An exposed phenylalanine, on a loop just ahead of two aspartates, marks this site on the UPF0235 protein RL4503 from Rhizobium johnstonii. The binder is an antibody Fv. All structures and binding effects described here come from computation rather than experiment.

Target sequence: MSSPWSLFDDHLRLAVRLTPNGGRDALDGIEADGEGEAFLKARVTAVPEKGKANKALMLLIAKSLRIPKSSVSLVSGETARKKILRIDGDPEDLVKKLEIFLG

Starting design: VH: EVQLVQSGAEVKKPGESLKISCKGSGYTPRIKIIGWVRQMPGKGLEWMGIIYMESGETRYSPSFQGQVTISADKSITTAYLQWSSLKASDTAMYYCARILDNFGVLIFDLWGQGTLVTVSS VL: DIVMTQTPLSSPVTLGQPASISCRSSQSLLNRDGLESLSWLQQRPGQPPRLLIYEAKFRHSGVPDRFSGSGAGTDFTLKISRVEAEDVGVYYCMQSYQGRPTFGGGTKVEIK

Folding the sequences together gives this model.
Amino acid sequence: MSSPWSLFDDHLRLAVRLTPNGGRDALDGIEADGEGEAFLKARVTAVPEKGKANKALMLLIAKSLRIPKSSVSLVSGETARKKILRIDGDPEDLVKKLEIFLG
Amino acid sequence: EVQLVQSGAEVKKPGESLKISCKGSGYTPRIKIIGWVRQMPGKGLEWMGIIYMESGETRYSPSFQGQVTISADKSITTAYLQWSSLKASDTAMYYCARILDNFGVLIFDLWGQGTLVTVSS
Amino acid sequence: DIVMTQTPLSSPVTLGQPASISCRSSQSLLNRDGLESLSWLQQRPGQPPRLLIYEAKFRHSGVPDRFSGSGAGTDFTLKISRVEAEDVGVYYCMQSYQGRPTFGGGTKVEIK
Repeated sequence: MSSPWSLFDDHLRLAVRLTPNGGRDALDGIEADGEGEAFLKARVTAVPEKGKANKALMLLIAKSLRIPKSSVSLVSGETARKKILRIDGDPEDLVKKLEIFLG
Repeated sequence: EVQLVQSGAEVKKPGESLKISCKGSGYTPRIKIIGWVRQMPGKGLEWMGIIYMESGETRYSPSFQGQVTISADKSITTAYLQWSSLKASDTAMYYCARILDNFGVLIFDLWGQGTLVTVSS
Repeated sequence: DIVMTQTPLSSPVTLGQPASISCRSSQSLLNRDGLESLSWLQQRPGQPPRLLIYEAKFRHSGVPDRFSGSGAGTDFTLKISRVEAEDVGVYYCMQSYQGRPTFGGGTKVEIK
């Protein structure tokens, strides 16, 4: 199974499948789609309107990794459930945070 | 800082073999994919192929399949481009590049200095 | 293979004036994750290529903000807002859709 992230020298990209209007804000682990591409499952209580779910997702990621919310941004998937996020910072440090949090 | 350092310029005759190298230095664990690019004198860039350093898996451009061999030694973070029998038409500048695989988008973000190969009778 | 067509072939520009380079692909470069599989490279005289822009619009680290990329699908543009002497060189677009890169033919930017 591939990793849900890809590394640049000064940031990483993270693939997320977001379920809005859920029961709670949570990161639900890593899954793969039918073609074997990995993604992080996430739920937020926010509704999917006016970017509210996207904002809640970025806050959830920032809180879960203990990083500034300003370092998390949306790259693609504004209106789709599968999204690509950018997380600024040292990519090896960010991977350690992701692995500890998810493991 | 991560760098790609290529082997020096080569002057060869048709029919000779050649193996040129592209070595990563600095923080080499981030060098996972190396690509090779040809630039004939006065011409543009042509993708030749890529190698995944960990597995040794290669993917060649159709124009270069069977014409060159791409290989790697992951223990020293070095990729190679090899000809069994050079032709005068192989005279070109050869670049290696690190490739970042961002969800299937290949980004050639770090380039070696180039190796000039001259093949003449 | 995806054909990449660049225009113009040559762009003589007065120092301090803008330059615009077009790249057209024979098919859409948008992948299943919503990412444009398009990069812009700069090659200064006697130097290796250098990444400027990736995914059509994102500036690579260390690239001055006078360089910008735009476009989607099959039509892409690189702009230099105020050309400087160090910007002389050949600019290439490159697609990597489905892991099979091809390059445009290049656009030479020179000072007139």

Numbering runs sequentially along each chain rather than following an antibody scheme. Binder residues are marked HC (heavy chain) or LC (light chain), and unmarked residues belong to the target.

At the start, the target's phenylalanine, F8, lies against HC L100, HC N102 and HC I107 of CDR-H3 and against LC Y54. HC F103 rests on the neighboring strands, and salt bridges form at several points around the site.

## Mutant 1

The first mutant is HC I107->W + LC S61->Y. The isoleucine lies against F8, while the serine, in CDR-L2, only grazes D10. It ranks far worse than the starting design. No reliable binding pose emerges. Crowding by one or both aromatic rings is plausible, but there are no contacts to confirm it.

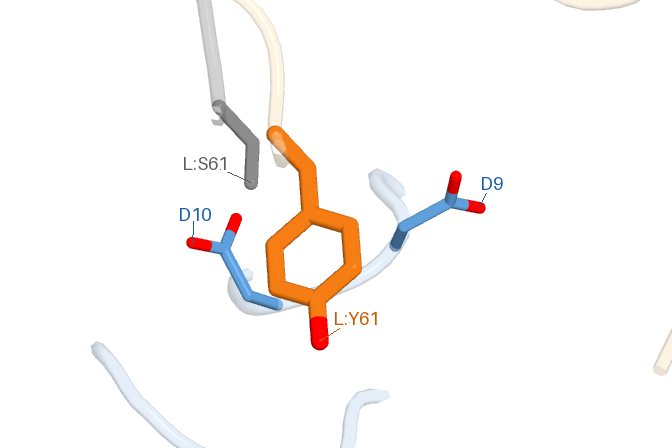
LC S61->Y beside target D9 and D10, with the old side chain in gray, the new one in orange and target residues in blue. These views use one predicted model apiece and draw its polar contacts as dashes; the description keeps to bonds found in a majority of the models.

## Mutant 2

HC L100->F replaces another aliphatic neighbor of F8 with a ring. Relative to the start, this is computed to be highly unfavorable. The phenylalanine still meets F8, but contacts shift elsewhere: HC R30 gains interactions with D9 and D90, while LC R32 loses its salt bridge to E37. The extra bulk may displace the Fv on its target.

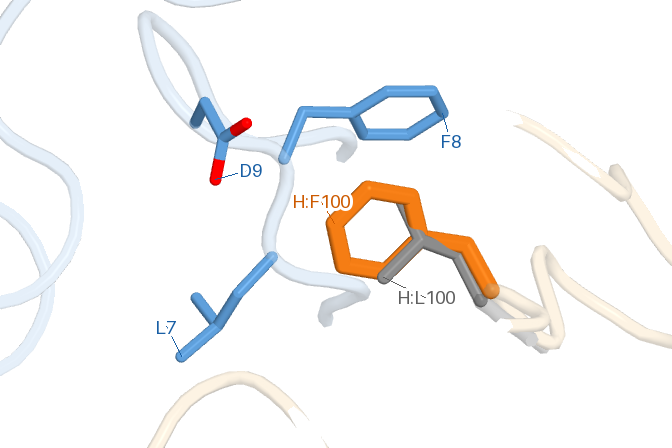
HC L100->F with target L7, F8 and D9.

## Mutant 3

HC D101->T + HC I107->F alters two CDR-H3 residues, an aspartate that scarcely reaches S6 and the isoleucine on F8. The result is expected to be a much weaker binder than the start. The complex cannot be modelled with confidence, so the effect of the larger ring cannot be separated from any role the aspartate has in shaping the loop.

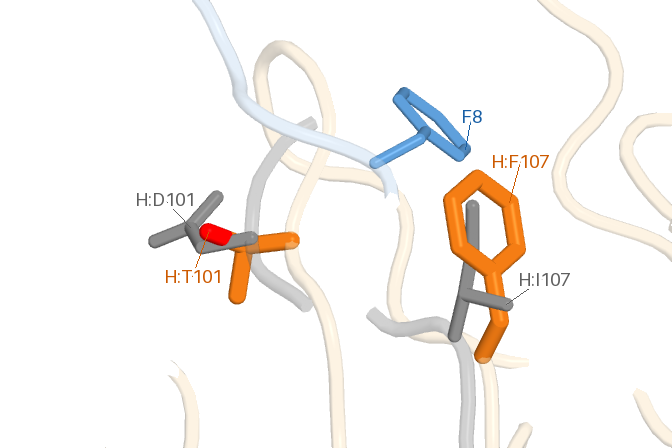
HC D101->T + HC I107->F with target F8.

## Mutant 4

In HC L100->F + HC I107->Y, both aliphatic side chains touching F8 become aromatic. The pair is predicted to be very harmful, and the starting design remains the best so far. No dependable pose is found. HC L100->F is already unfavorable alone, and a second ring probably does nothing to relieve crowding.

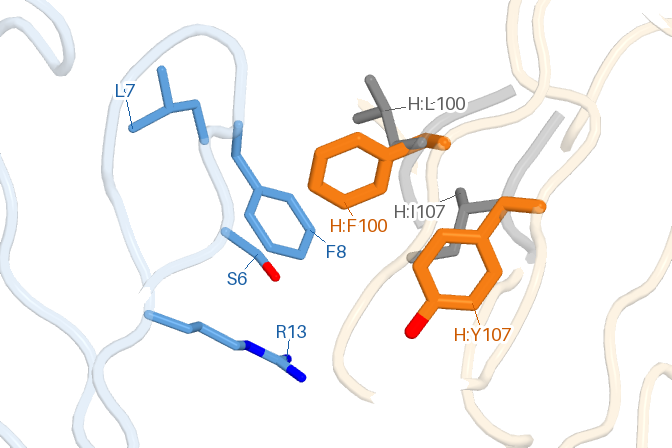
HC L100->F + HC I107->Y among target S6, L7, F8 and R13.

## Mutant 5

LC D33->N removes a charge from CDR-L1. The aspartate forms a salt bridge with K82, touches I84 and makes a backbone hydrogen bond to S76, while lying close to the acidic E37. This mutant ranks better and becomes the best design so far. The asparagine hydrogen bonds to both E37 and K82 and keeps the S76 bond. An amide can both donate and accept hydrogen bonds, and replacing repulsion from E37 with such a bond apparently outweighs the lost salt bridge.

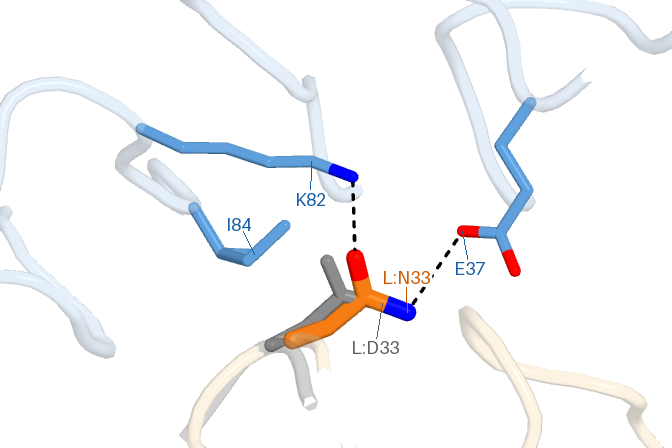
LC D33->N with target E37, K82 and I84.

## Mutant 6

On this new background, LC Y54->Q replaces a framework tyrosine that leans on F8. The mutation is predicted to be harmless, but offers no gain and is not kept. The glutamine only brushes F8 and R13, and HC I107 loses contact with F8. New interactions, including HC R30 against F8 and a hydrogen bond from LC S61 to D10, may compensate.

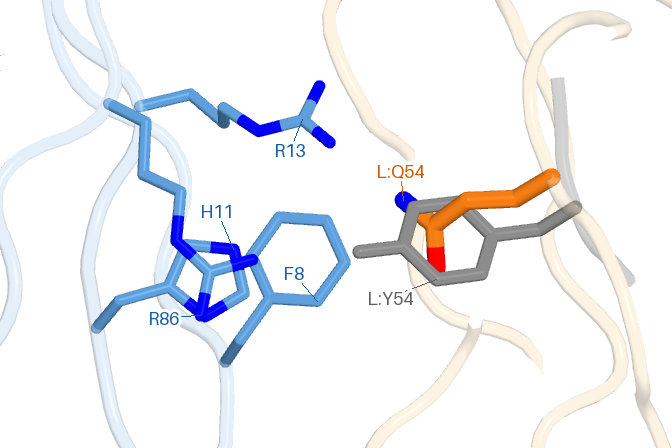
LC Y54->Q with target F8, H11, R13 and R86.

## Mutant 7

LC R32->K + LC N33->H changes adjacent CDR-L1 residues. The arginine forms salt bridges with target D33 and E37, touches E35 and sits near the like-charged K82; the asparagine bonds to E37, K82 and S76. The mutant ranks about level with the best design so far and is set aside. Lysine pairs with E35 and E37, while histidine rests against E37 and I84 and retains the backbone bond to S76. A positive residue followed by a neutral one may be what this acidic patch needs.

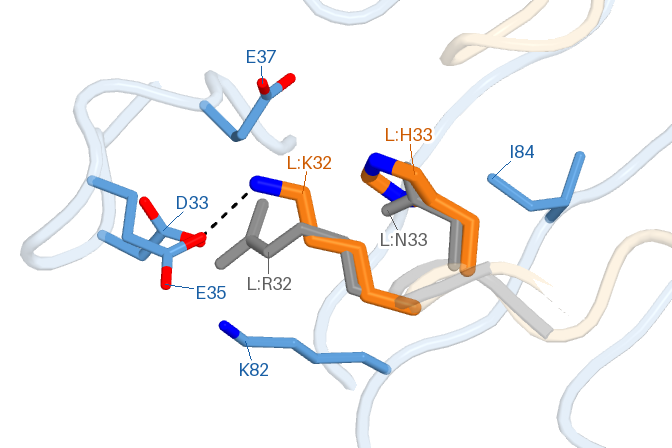
LC R32->K + LC N33->H with target D33, E35, E37, K82 and I84.

## Mutant 8

HC I107->F + LC R32->K enlarges a neighbor of F8 and replaces the arginine that bridges target D33 and E37. Together they are expected to reduce affinity. The lysine pairs with E35 and E37, and the new ring reaches F8, but HC L100 loses F8 and HC Y27 loses E92. Since the lysine is tolerated in mutant 7, crowding by the phenylalanine is the likelier cause.

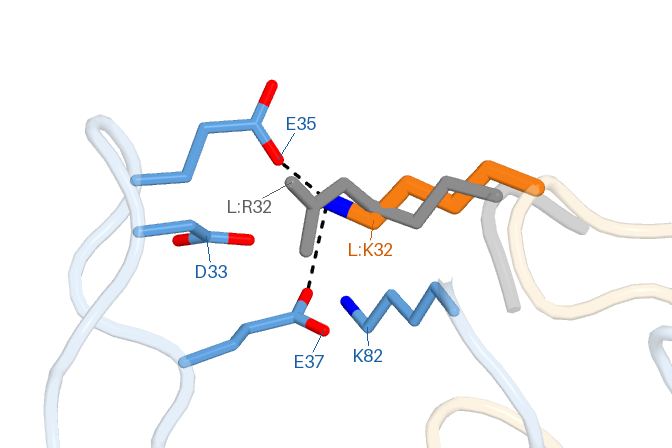
LC R32->K with target D33, E35, E37 and K82.

## Mutant 9

HC D109->R + LC Y54->V reverses a CDR-H3 charge lying near the like-charged D9 and shrinks the tyrosine on F8. This combination is computed to be strongly unfavorable. Although an arginine near D9 looks complementary, no trustworthy pose results, leaving the loss unexplained by contacts. One possibility is that the aspartate supports the base of CDR-H3.

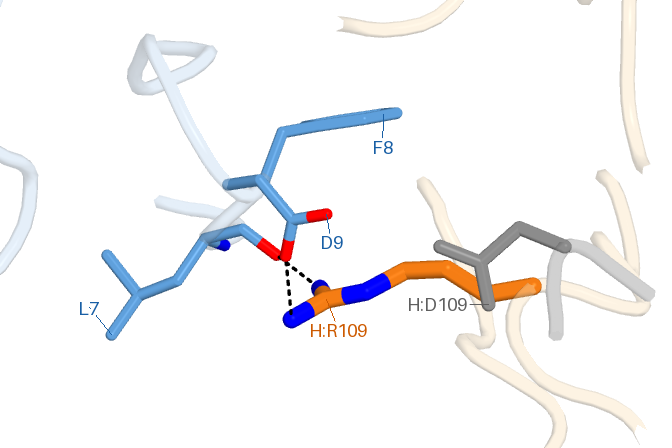
HC D109->R near target L7, F8 and D9.

## Mutant 10

In HC R30->L + LC G34->T, the CDR-H1 arginine being replaced bridges D9 and E92, and the CDR-L1 glycine just reaches S76. The mutant ranks worse than the best design so far. Leucine makes nonpolar contact with L7 and D9, and threonine hydrogen bonds to S76. These gains probably fail to repay the lost salt bridges and the lost hydrogen bond from HC Y27 to E92.

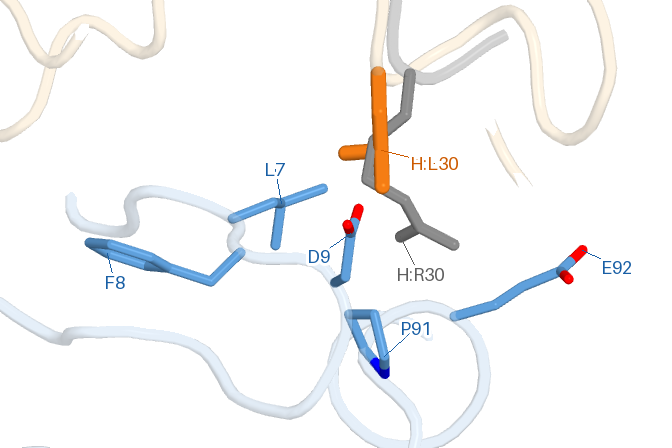
HC R30->L with target L7, F8, D9, P91 and E92.

## Mutant 11

HC I107->W + LC F58->A enlarges the isoleucine on F8 and removes a CDR-L2 ring that covers V75. A large drop in affinity is expected. Tryptophan still touches F8, but alanine has no lasting contact, HC R98 loses its salt bridge to D9, and HC Y27 parts from E92. Both bulk beside F8 and the uncovering of V75 could contribute.

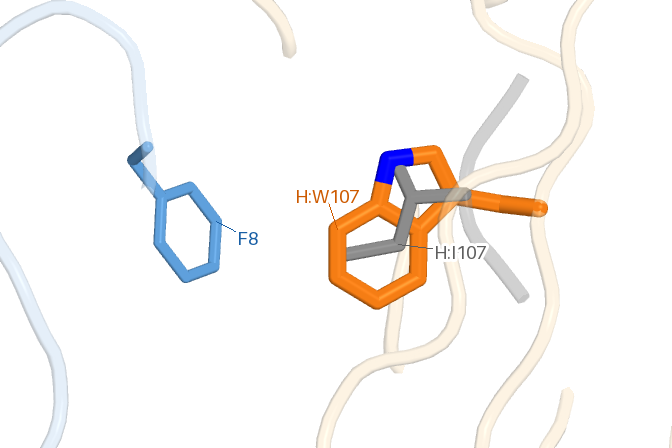
HC I107->W with target F8.

## Mutant 12

LC G34->H adds a side chain to the glycine that skims S76. The effect is computed to be neutral, so the glycine stays. Histidine reaches A80 and LC N33 gains contact with I84, while HC R30 loses its salt bridge to E92. This position seems to have room for a ring without gaining much from it.

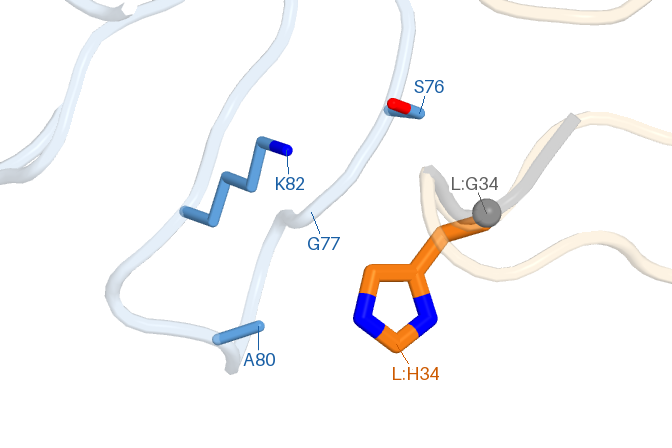
LC G34->H with target S76, G77, A80 and K82.

## Mutant 13

HC R30->N + LC R32->K replaces two arginines, the first paired with D9 and E92 and the second with target D33 and E37. This mutant is expected to be a weaker binder. The lysine forms salt bridges across its acidic patch, although LC N33 loses its bond to E37. The new asparagine offers only a hydrogen bond to the L7 backbone. As in mutant 10, losing the charge at HC 30 is the probable cost, though neither mutant isolates it.

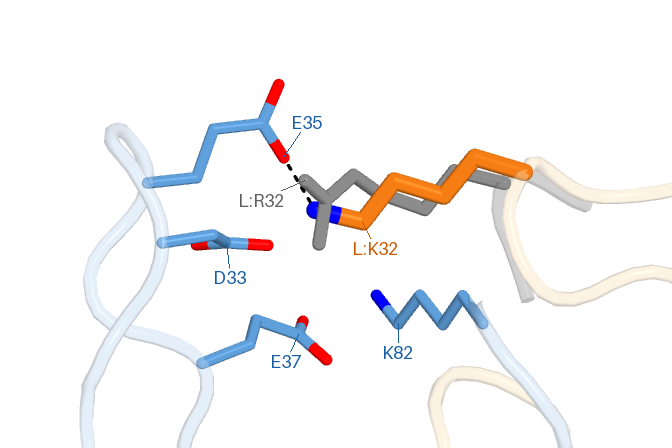
LC R32->K beside target D33, E35, E37 and K82.

## Mutant 14

HC N102->T + LC G34->S introduces two small hydroxyl side chains. The asparagine hydrogen bonds to S6 and touches F8, and the glycine lies at the edge of S76. The pair is predicted to be helpful, and both mutations join LC D33->N in the best design so far. Threonine keeps the S6 and F8 contacts and adds a hydrogen bond to R13. Serine hardly engages S76, though neighboring LC L35 now meets I84. The R13 bond is a plausible explanation, but either mutation may contribute.

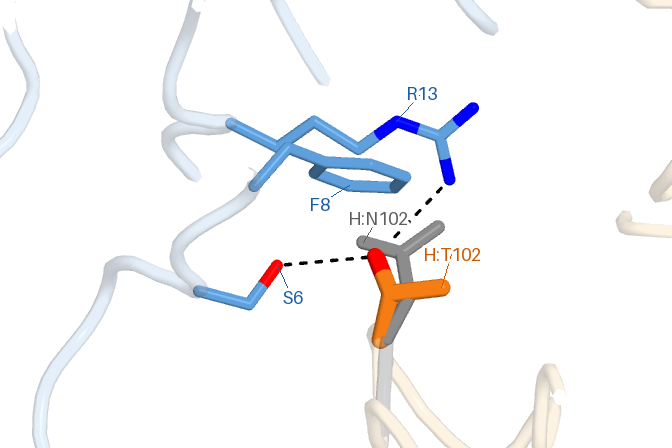
HC N102->T with target S6, F8 and R13.

## Mutant 15

LC R32->K + LC E36->Q exchanges the arginine facing target D33, E35 and E37 and neutralizes a CDR-L1 glutamate with no persistent target contact. Predicted affinity is essentially unchanged, and the mutant is not adopted. Lysine again pairs with E35 and E37, and glutamine stays off the target. Keeping a positive charge at LC 32 appears sufficient.

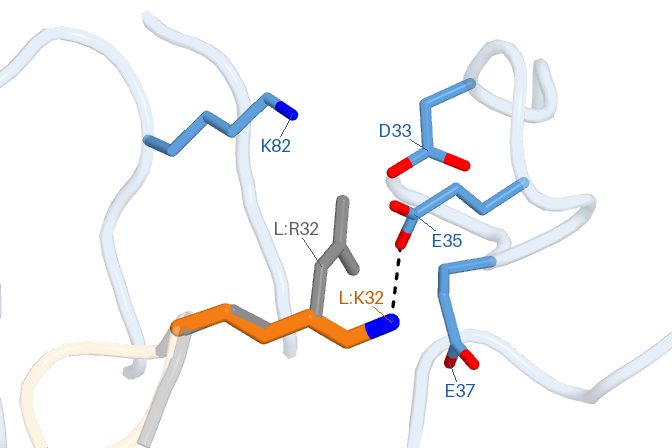
LC R32->K shown with target D33, E35, E37 and K82.

## Mutant 16

LC E36->Q + LC E55->D combines the same neutralization with shortening of the CDR-L2 glutamate that pairs with R13. It ranks slightly better, and both mutations are carried forward. Aspartate preserves the R13 salt bridge, glutamine still has no stable partner on the target, and LC L35 leaves I84. The contacts do not explain this small gain.

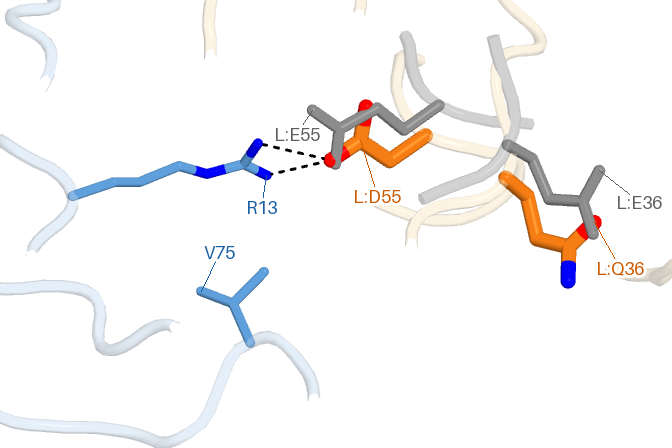
LC E36->Q + LC E55->D with target R13 and V75.

## Mutant 17

HC T102->S removes a methyl group from the threonine that bonds to S6 and R13 and lies against F8 and R13. It is predicted to be harmless but no improvement, so threonine is retained. Serine keeps both hydrogen bonds and the F8 contact, suggesting that the hydroxyl matters more than the methyl.

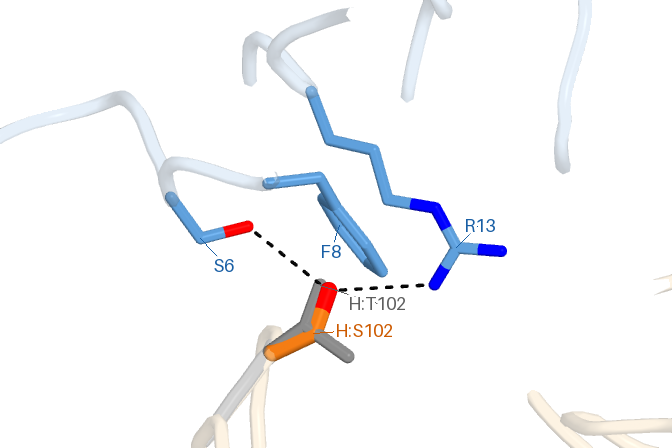
HC T102->S with target S6, F8 and R13.

## Mutant 18

LC R32->K, now on its own, replaces the arginine spanning target D33, E35 and E37. The mutant ranks about the same, and arginine stays. Lysine bridges E35 and E37. HC F103 loses P4 and W5 and LC N33 loses its bond to E37, while LC N33 and LC L35 gain I84. These shifts appear to cancel, which supports attributing the losses in mutants 8 and 13 to their HC mutations.

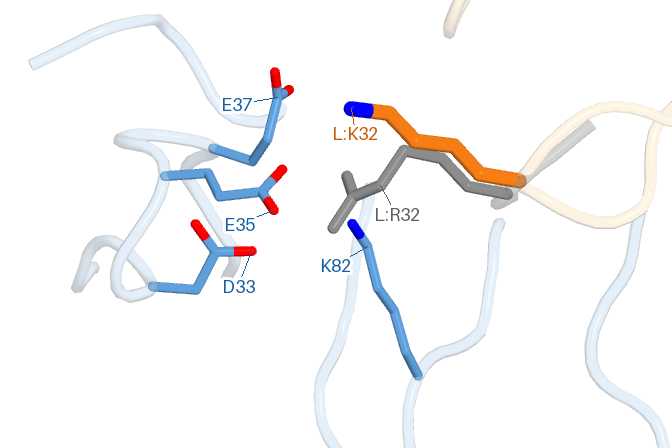
LC R32->K alongside target D33, E35, E37 and K82.

## The final design

The overall best is mutant 16, which carries HC N102->T + LC D33->N + LC G34->S + LC E36->Q + LC E55->D. It ranks far better than the start, and its interface is predicted with confidence.

Final design: VH: EVQLVQSGAEVKKPGESLKISCKGSGYTPRIKIIGWVRQMPGKGLEWMGIIYMESGETRYSPSFQGQVTISADKSITTAYLQWSSLKASDTAMYYCARILDTFGVLIFDLWGQGTLVTVSS VL: DIVMTQTPLSSPVTLGQPASISCRSSQSLLNRNSLQSLSWLQQRPGQPPRLLIYDAKFRHSGVPDRFSGSGAGTDFTLKISRVEAEDVGVYYCMQSYQGRPTFGGGTKVEIK

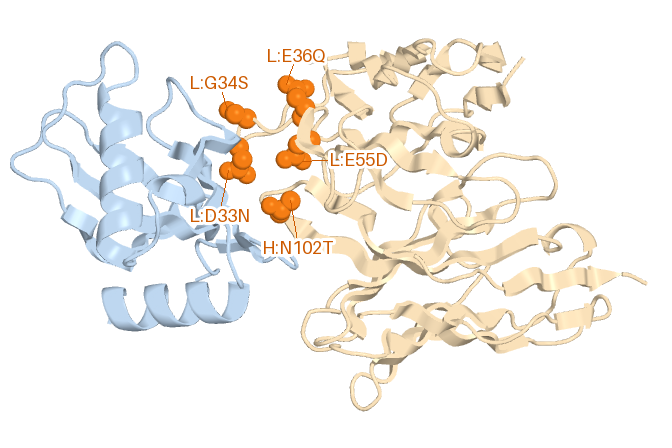
The whole final complex, with the target in pale blue, the binder in pale orange and side chains that differ from the start as orange spheres.

## What this target wants from a binder

The predictions favor a nonpolar center in which aliphatic HC L100 and HC I107 meet F8. HC F103 covers P4, W5, R13, A15 and I84, and LC F58 covers V75, although the former is never varied and the latter never alone. At HC 102, a small hydroxyl side chain suits S6 and R13.

Around this center, they favor matched charges: arginines at HC 30 and HC 98 for D9, with the first also reaching E92; arginine or lysine at LC 32 for the acidic patch around E37; and an acid at LC 55 for R13. LC 33, between E37 and K82, is best left neutral and polar. LC 34 accepts varied side chains, and LC 54 tolerates glutamine.

The predictions argue against a negative charge beside E37, an uncharged residue at HC 30 and, most consistently, aromatic rings at HC 100 or HC 107. Every mutant with such a ring ranks lower, though only HC L100->F is tested alone.